The target was a KTSC domain-containing protein from Actinomycetes.

Target sequence: MRRRAVESSSVRSVGWSDGTLELEYVNGYVYQYLDVPQPTFAALMAASSIGAYVNEHIKPYYDFRES

Starting nanobody (VHH), numbered sequentially along its chain: QVQLQESGGGLVQAGGSLTLSCAVSGLTSSTDRIGWFRQAPGKEREFVAAIYWSDGSTYYTDSVKGRFTISRDNAKNTVFLQMNSLKPEDTAVYYCAALLRFYDYDEGRRVGRHYWGQGTQVTVSS

Predicted structure:
């Protein structure tokens, strides 16, 4: 999956494809969050703080796997 | 192995209070957090509140902040959701869920998966 670089102290890049949201953290770990709707991805990319959005709206909702 | 059973739901007038309980069995070191979700008819399940097992930190969705409190007992077997100042829009089936982080041998990677209770109905009348 292709990712775009973002401005964040905790997240290096973000990608979304077919309901899978992929986050590369600045420490090098890559997480895939499952069954994430496209509007949620759009809201994440528009958030004033991507890291805060992830902690409040992504991590609590979705199952995930680590790359 | 983790099992969750909710209780405490019911019918309540707007402005009232309810306490939900979640009895949890099979807790392990894999437990990352336990929380509450809710689903109103015709809507997707939404996050309400969670308590992280390692440090006890709590998180709430914006619409319940200041009204709902998540806690756990000293024995660590029960998680509570205290709901105050209830509104008709809080009407939903409330689910307790545990997120476990573990290595999945079939996938060959670490995963985080939610395990769900059966739900308890909360109805807030106007």
């Amino acid at each position: 999956m292709r990712r775009r670089a973002v401005e964040s102290s905790s997240v290096r890049s973000v990608g979304w494809s077919d309901g899978t949201l992929e986050l590369e953290y600045v420490n090098g770990y890559v997480y895939q969050y499952l069954d994430v709707p496209q509007p949620t991805f759009a809201a994440l990319m528009a958030a004033s703080s991507i890291g805060a959005y992830v902690n409040e709206h992504i991590k609590p909702y979705y199952d995930f796997r680590e790359s | 192995q983790v099992q969750l059973q909710e209780s405490g739901g019911g019918l309540v007038q707007a402005g009232g209070s309810l306490t939900l309980s979640c009895a949890v069995s099979g807790l392990t070191s894999s437990t990352d957090r336990i929380g509450w979700f809710r689903q109103a008819p015709g809507k997707e399940r939404e996050f309400v509140a969670a308590i992280y097992w390692s440090d006890g930190s709590t998180y709430y969705t914006d619409s319940v902040k200041g009204r709902f409190t998540i806690s756990r007992d000293n024995a660590k077997n029960t998680v509570f959701l205290q709901m105050n100042s209830l509104k008709p829009e809080d009407t939903a089936v409330y689910y307790c869920a545990a997120l476990l982080r573990f290595y999945d041998y079939d996938e060959g990677r670490r995963v985080g998966r939610h395990y769900w209770g059966q739900g308890t109905q909360v109805t807030v009348s106007s």

Each effect described here rests on a computed assessment of a predicted interface, so neither structures nor outcomes were measured.

The first candidate made the swaps L99F, R109K and G112F in the binder's CDR3, and predicted affinity decreased sharply. In the starting binder, Leu99 had rested on target Phe64, Arg109 had lain against the like-charged target Arg65, and Gly112 had formed a backbone-to-backbone hydrogen bond with target Phe64. The variant could not be placed reliably. A phenyl ring may have crowded the spot where the backbones met, though no swap was tested alone.

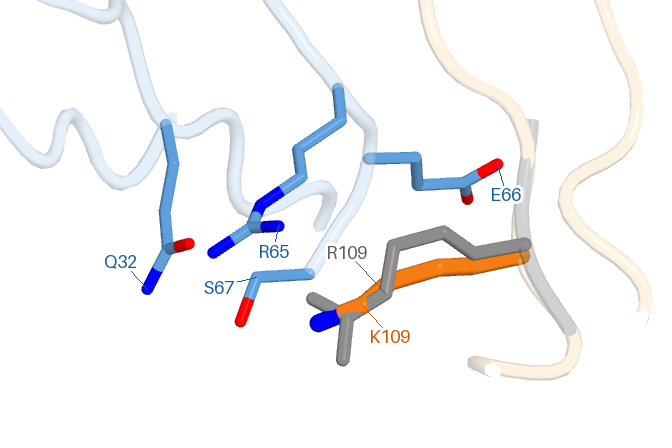
R109K near target Gln32, Arg65, Glu66 and Ser67, with the old side chain gray, the new one orange and target residues blue. These views use one predicted model apiece and draw its polar contacts as dashes; the description keeps to bonds found in a majority of the models.

With L99F, R101I and R109F, the next candidate outperformed the starting design in silico. Binder Phe99 and Ile101 both touched target Phe64, although losing Arg101 cost a hydrogen bond to target Tyr31 and a salt bridge to target Glu66. Binder Phe109 lay against target Arg65 and Ser67 without the former like-charge pairing, and binder His114 gained contact with target Tyr61. A more hydrophobic cover for Phe64 or reduced repulsion could have helped. All three swaps were carried forward in the current lead.

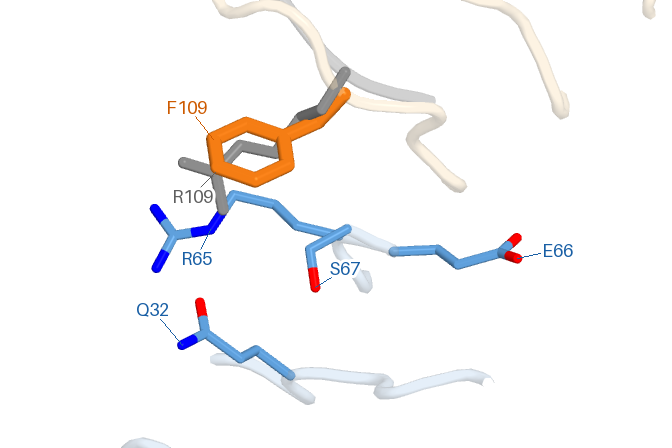
R109F beside target Gln32, Arg65, Glu66 and Ser67.

Applying F99L, I101V and R110Y to that design brought a large decrease in predicted affinity. The binder's smaller Leu99 and Val101 still reached target Phe64. Binder Arg110 had hydrogen-bonded to target Tyr31 and both touched and formed a salt bridge with target Glu66, whereas Tyr110 kept only the backbone bond to Glu66. Binder Val111 and His114 also lost contact with target Arg65 and Tyr61, respectively. A new contact between framework Phe37 and target Pro60 apparently did not compensate.

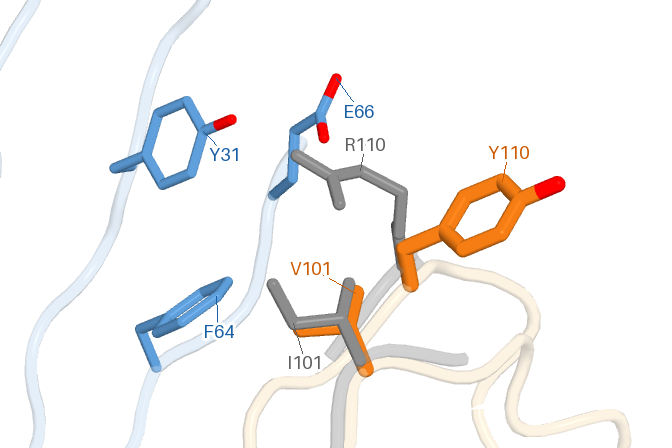
R110Y and I101V with target Tyr31, Phe64 and Glu66.

A candidate carrying F99L, F109R and R110Y underperformed the current lead in silico. Binder Leu99 stayed on target Phe64, Arg109 brought positive charge back beside target Arg65, and Tyr110 again held target Glu66 through the backbone alone. Packing of binder Arg113 on target Asp63 and of binder His114 on target Tyr61 disappeared, suggesting a looser fit along CDR3.

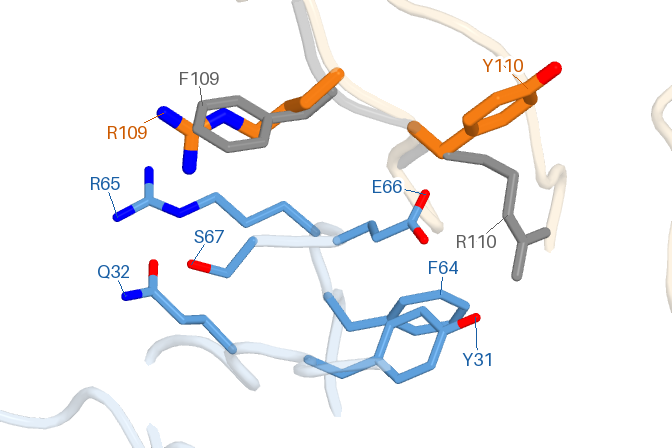
R110Y and F109R among target Tyr31, Gln32 and Phe64 through Ser67.

When W53M in CDR2 accompanied I101V and R110Y, predicted affinity decreased. Neither tryptophan nor methionine at binder position 53 engaged the target consistently, and binder Val101 preserved the contact with target Phe64. The visible loss was at binder position 110, where neutral tyrosine gave up arginine's side-chain interactions with target Tyr31 and Glu66. That may have mattered in this combination.

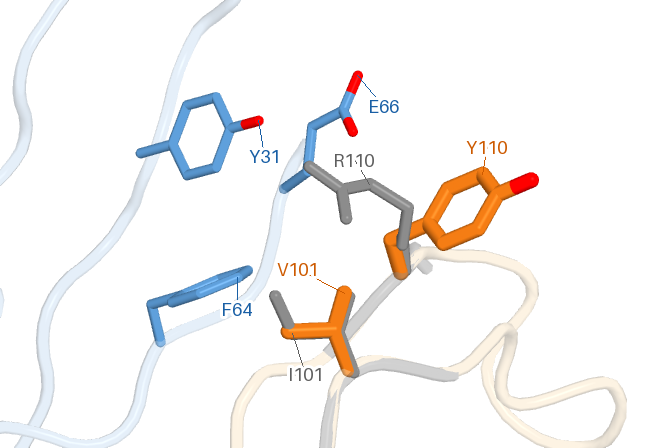
Target Tyr31, Phe64 and Glu66 around R110Y and I101V.

The combination of I101T, G112S and H114N underperformed by a wide margin in silico and yielded no dependable binding geometry. In the current lead, binder His114 had nestled against target Tyr61 and Tyr62 while hydrogen-bonding to Asp63 and the Pro60 backbone. Asparagine offers polar groups but lacks the ring. Threonine also made the binder's contact with target Phe64 more polar, and serine added a side chain where Gly112 had none.

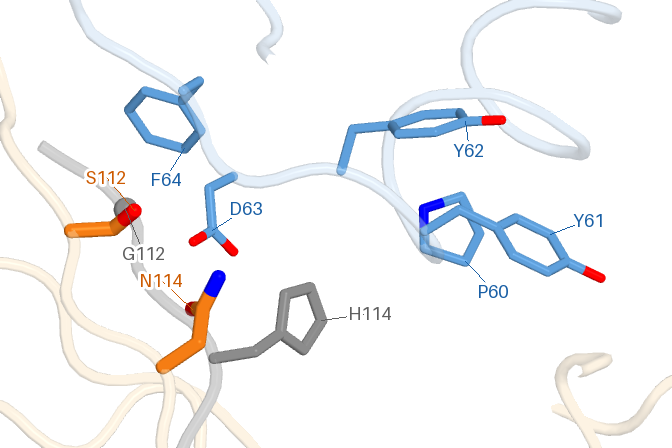
H114N and G112S laid onto the earlier design's pose, beside target Pro60 through Phe64.

Swapping in F99M, F109N and G112Y decreased predicted affinity steeply. The binder lost the aromatic rings that had met target Phe64, Arg65 and Ser67, and acquired a bulky one in place of Gly112. The modelled complex was too uncertain to show new contacts, but tyrosine could have obstructed the backbone's approach to target Phe64.

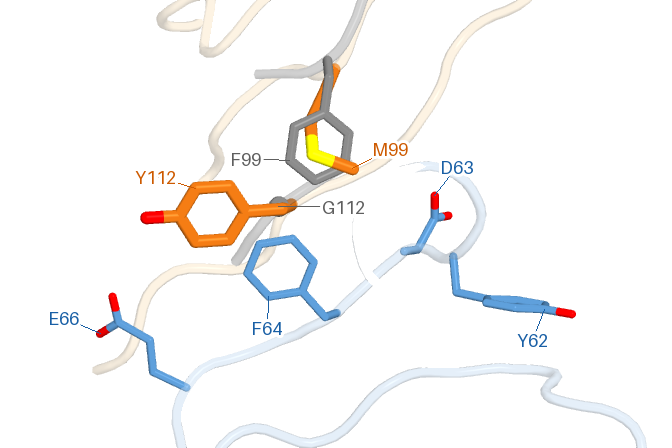
G112Y and F99M with target Tyr62, Asp63, Phe64 and Glu66.

Next came F99Y, I101M and H114Q, which greatly underperformed the current lead in silico. The first two swaps put a hydroxyl and a longer, flexible chain into the binder patch covering target Phe64, and the third removed the imidazole beside target Pro60 through Asp63. No convincing arrangement emerged even with binder Gly112 intact, so preserving that glycine was not enough.

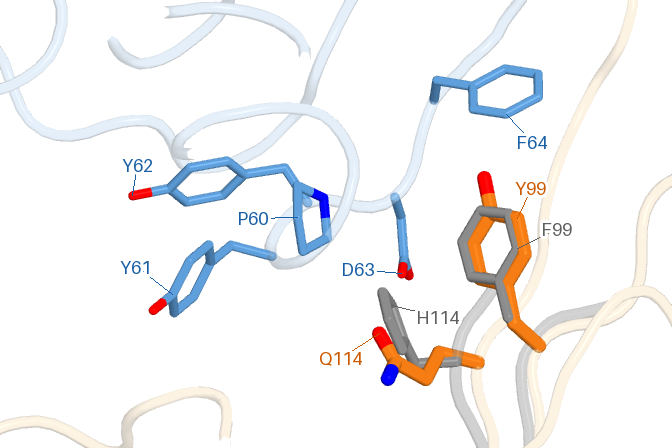
H114Q and F99Y superimposed on the earlier design's pose, near target Pro60 through Phe64.

After R33Q, I101L and R110H, predicted affinity decreased markedly. Arg33 in the binder's CDR1 had donated a hydrogen bond to the backbone of target Lys59, and binder Arg110 had paired with target Glu66. Glutamine has less reach, histidine is mostly neutral, and leucine branches differently from the isoleucine that had touched target Phe64. Without a trustworthy placement, the contacts could not show which difference mattered.

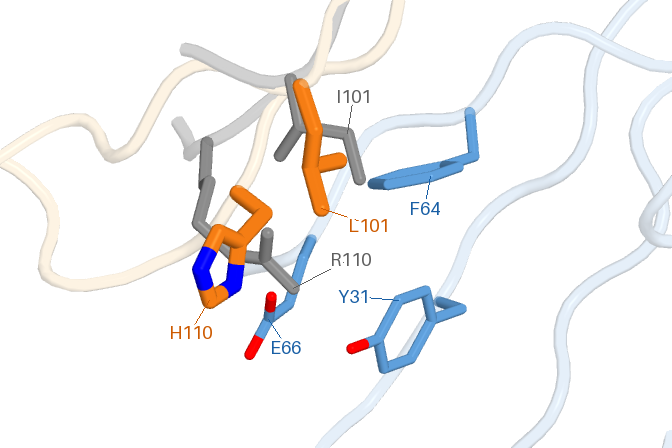
R110H and I101L overlaid on the earlier design's pose, with target Tyr31, Phe64 and Glu66.

The candidate with R33F, F109H and H114Y underperformed heavily in silico, and its position on the target was unresolved. Phenylalanine at binder position 33 could not supply the side-chain hydrogen bond to target Lys59, and histidine at 109 offered target Arg65 a smaller, more polar ring. Tyrosine kept binder position 114 aromatic but may have been too long to reproduce histidine's hydrogen bonds.

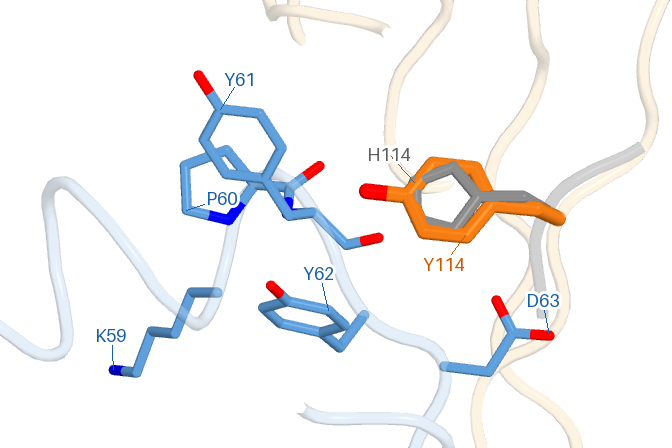
H114Y set onto the earlier design's pose, alongside target Lys59 through Asp63.

Together, R33L, F99L and G112N produced a large decrease in predicted affinity. These swaps removed the CDR1 donor to target Lys59, shrank a side chain on target Phe64 and replaced the glycine bonded to that residue's backbone. No clear docking geometry remained, as with the earlier candidates that altered binder Gly112.

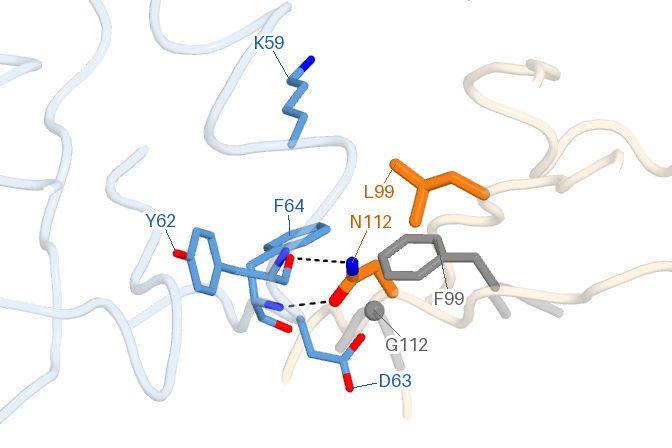
G112N and F99L near target Lys59, Tyr62, Asp63 and Phe64.

Combining I101V, F109R and R110Y increased predicted affinity, and this candidate became the current lead. Binder Val101 stayed on target Phe64, and Arg109 lay against target Arg65 despite their like charges. Binder Tyr110 gave up the salt bridge and the bond to target Tyr31, but this time it rested against target Glu66 as well as bonding to its backbone. Each swap had appeared in a candidate that underperformed, so the benefit seemed to depend on context, perhaps on having Phe99, Arg109 and Tyr110 together in the binder. The contacts alone did not explain the gain.

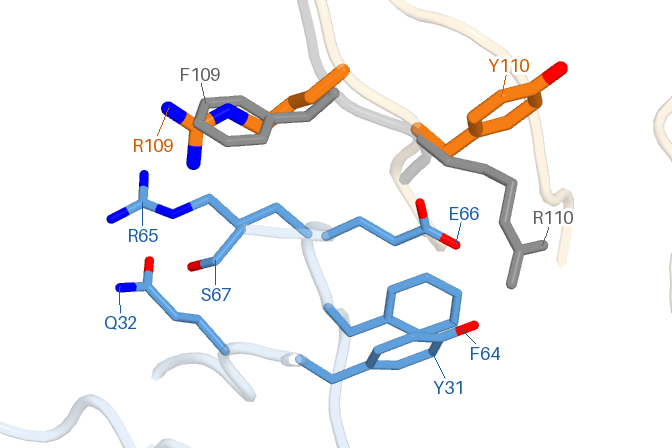
Target Tyr31, Gln32 and Phe64 through Ser67 around R110Y and F109R.

Built on that design, a candidate with R33Y, F99W and Y110N strongly underperformed in silico. It could not be positioned with any certainty. Tryptophan may have been too large for the space binder Phe99 had occupied on target Phe64, while the other swaps removed the arginine bonded to target Lys59 and the ring resting on target Glu66.

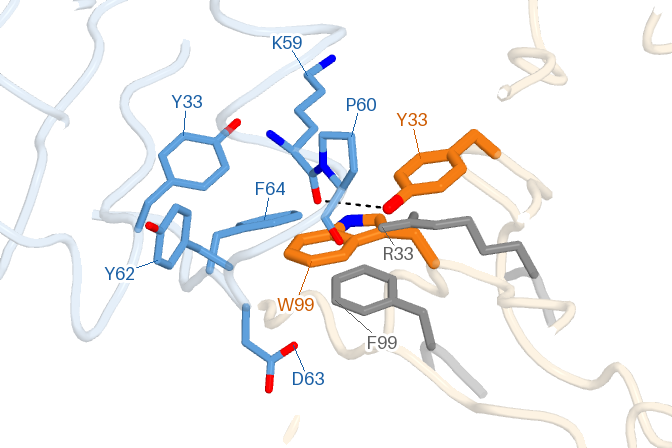
F99W and R33Y with target Tyr33, Lys59, Pro60 and Tyr62 through Phe64.

Y110E, G112K and H114R added charged side chains to CDR3, and predicted affinity decreased greatly. Binder Glu110 would have faced the negative target Glu66, Lys112 would have needed room where the backbones paired, and Arg114 replaced a compact ring with a long chain. These remained inferences, since the prediction did not settle on a complex.

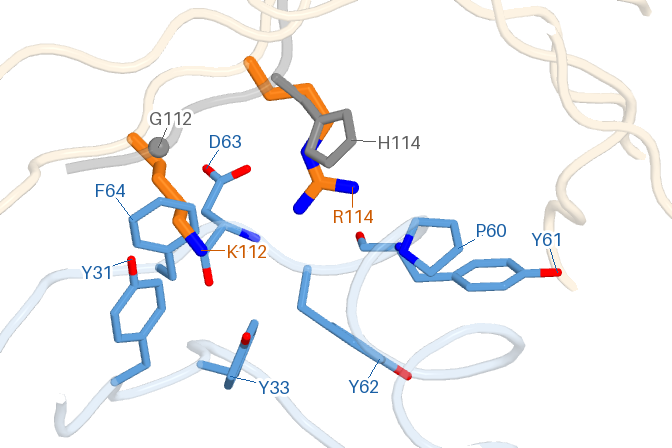
H114R and G112K laid onto the earlier design's pose, with target Tyr31, Tyr33 and Pro60 through Phe64.

With F99W, V111P and G112I, the binder underperformed the current lead by a large margin in silico and lacked a credible orientation. Its Val111 had touched target Arg65, between the binder residues whose backbones bonded to target Glu66 and Phe64. A rigid proline followed by a branched isoleucine could have distorted this strand-like pairing, with tryptophan adding bulk nearby.

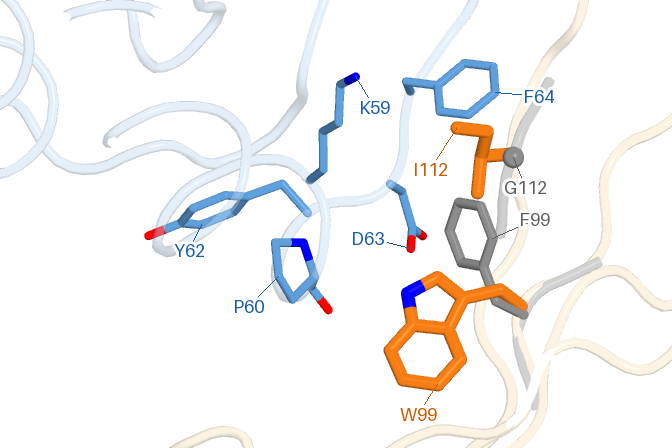
G112I and F99W superimposed on the earlier design's pose, near target Lys59, Pro60 and Tyr62 through Phe64.

The adjacent swaps Y110E, V111W and G112Y led to a steep decrease in predicted affinity. They rewrote the binder stretch running along target Phe64 to Glu66, and no reliable contacts could be read afterward. Backbone hydrogen bonds require side chains that let the chains come close, which two large rings and an acid facing target Glu66 plausibly prevented.

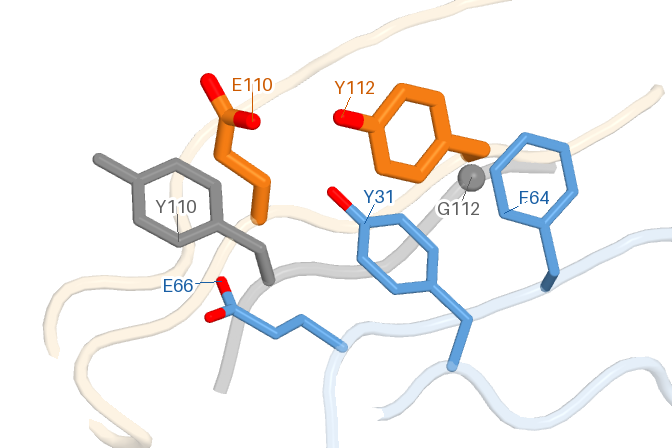
G112Y and Y110E beside target Tyr31, Phe64 and Glu66.

A candidate bearing R33S, W53M and F99L outperformed the current lead in silico and replaced it. Binder Ser33 lost the hydrogen bond to target Lys59 and, like Met53, had no persistent target contact. However, binder Leu99 now touched target Lys59 as well as Phe64, and binder Asp32 formed a salt bridge with that lysine. Framework Phe37 and Phe47 gained contacts with target Pro60 and Glu56, respectively, while binder Arg113 and His114 stopped packing against target Asp63 and Tyr61. Trading a long, positive arginine for a small serine may have let Lys59 settle near Asp32, although the swaps' contributions could not be separated.

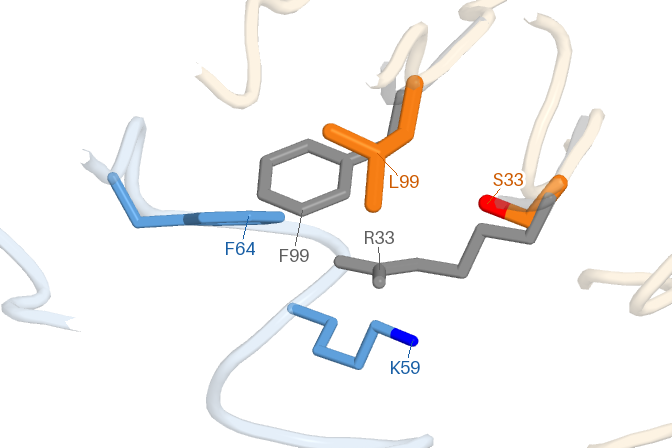
F99L and R33S with target Lys59 and Phe64, the old binder laid onto the new pose.

On introducing L99I, V101G and R113F, predicted affinity decreased sharply, leaving the binding mode undefined. Glycine removed a binder side chain that had covered target Phe64, and isoleucine reshaped the one touching target Lys59 and Phe64. Binder Arg113 had hydrogen-bonded to the backbone of target Phe64, which a phenylalanine side chain could not do.

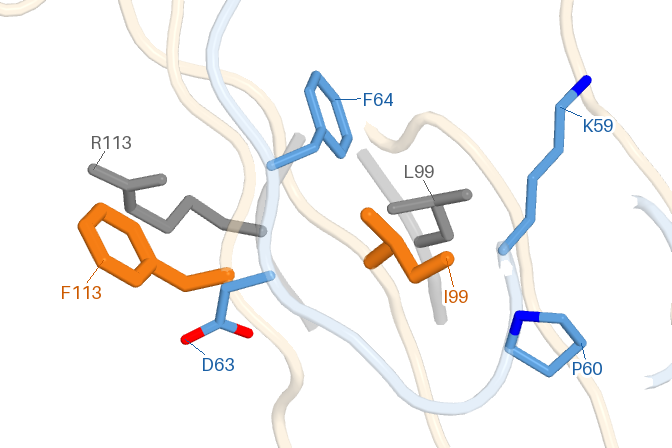
L99I and R113F near target Lys59, Pro60, Asp63 and Phe64.

The set Y52Q, R113N and H114S underperformed severely in silico. In the current lead, CDR2 Tyr52 had leaned on target Asn55 and Lys59 and bonded to the Asn55 backbone. Binder His114 had touched target Pro60 and Tyr62 and hydrogen-bonded to Asp63 and the backbones of Lys59 and Pro60. The smaller replacements probably could not maintain these interactions or binder Arg113's bond to target Phe64, though the variant's placement was too doubtful to confirm this.

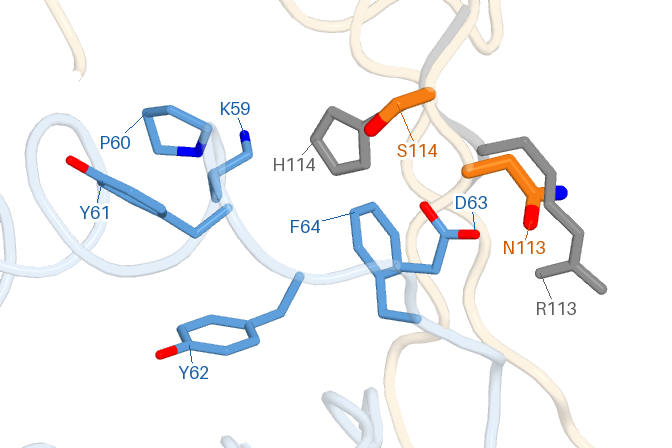
H114S and R113N overlaid on the earlier design's pose, beside target Lys59 through Phe64.

The best design overall was the candidate made with R33S, W53M and F99L. It far outperformed the starting nanobody in silico, had a confidently predicted interface, and differed from the start by R33S, W53M, R101V and R110Y.

Final sequence: QVQLQESGGGLVQAGGSLTLSCAVSGLTSSTDSIGWFRQAPGKEREFVAAIYMSDGSTYYTDSVKGRFTISRDNAKNTVFLQMNSLKPEDTAVYYCAALLVFYDYDEGRYVGRHYWGQGTQVTVSS

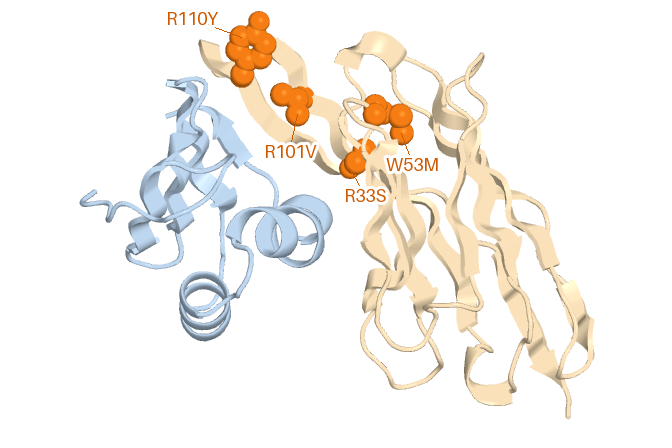
The whole final complex, with the target pale blue, the binder pale orange and side chains that differ from the start as orange spheres.

The predictions favored a binder whose CDR3 ran closely along target Phe64 to Glu66, held by backbone hydrogen bonds from binder positions 110 and 112. Every lead kept Gly112, presumably for its lack of bulk, and His114, whose compact polar ring suited target Lys59 through Asp63. Binder Val111 on target Arg65 and binder Arg113 were also retained. Target Phe64 was best served by hydrophobic binder side chains: leucine or phenylalanine at 99, and valine or isoleucine at 101. Binder positions 109 and 110 appeared context-dependent, with Phe109 and Arg110 in one improved design and Arg109 and Tyr110 in the best.

Outside CDR3, the favored interface placed framework Phe37 and Phe47 over target Pro60 and Tyr61, and CDR2 Tyr52 and Tyr59 against the target helix around Asn55. Target Lys59 paired with the binder's acidic Asp32, next to a small Ser33.

The predictions argued against replacing binder Gly112 or His114, since every candidate that did so fared far worse. They also disfavored combinations with tryptophan or tyrosine at binder position 99, glycine or threonine at 101, or glutamate at 110. Because swaps always came in groups, these preferences were established for combinations and only inferred for single residues.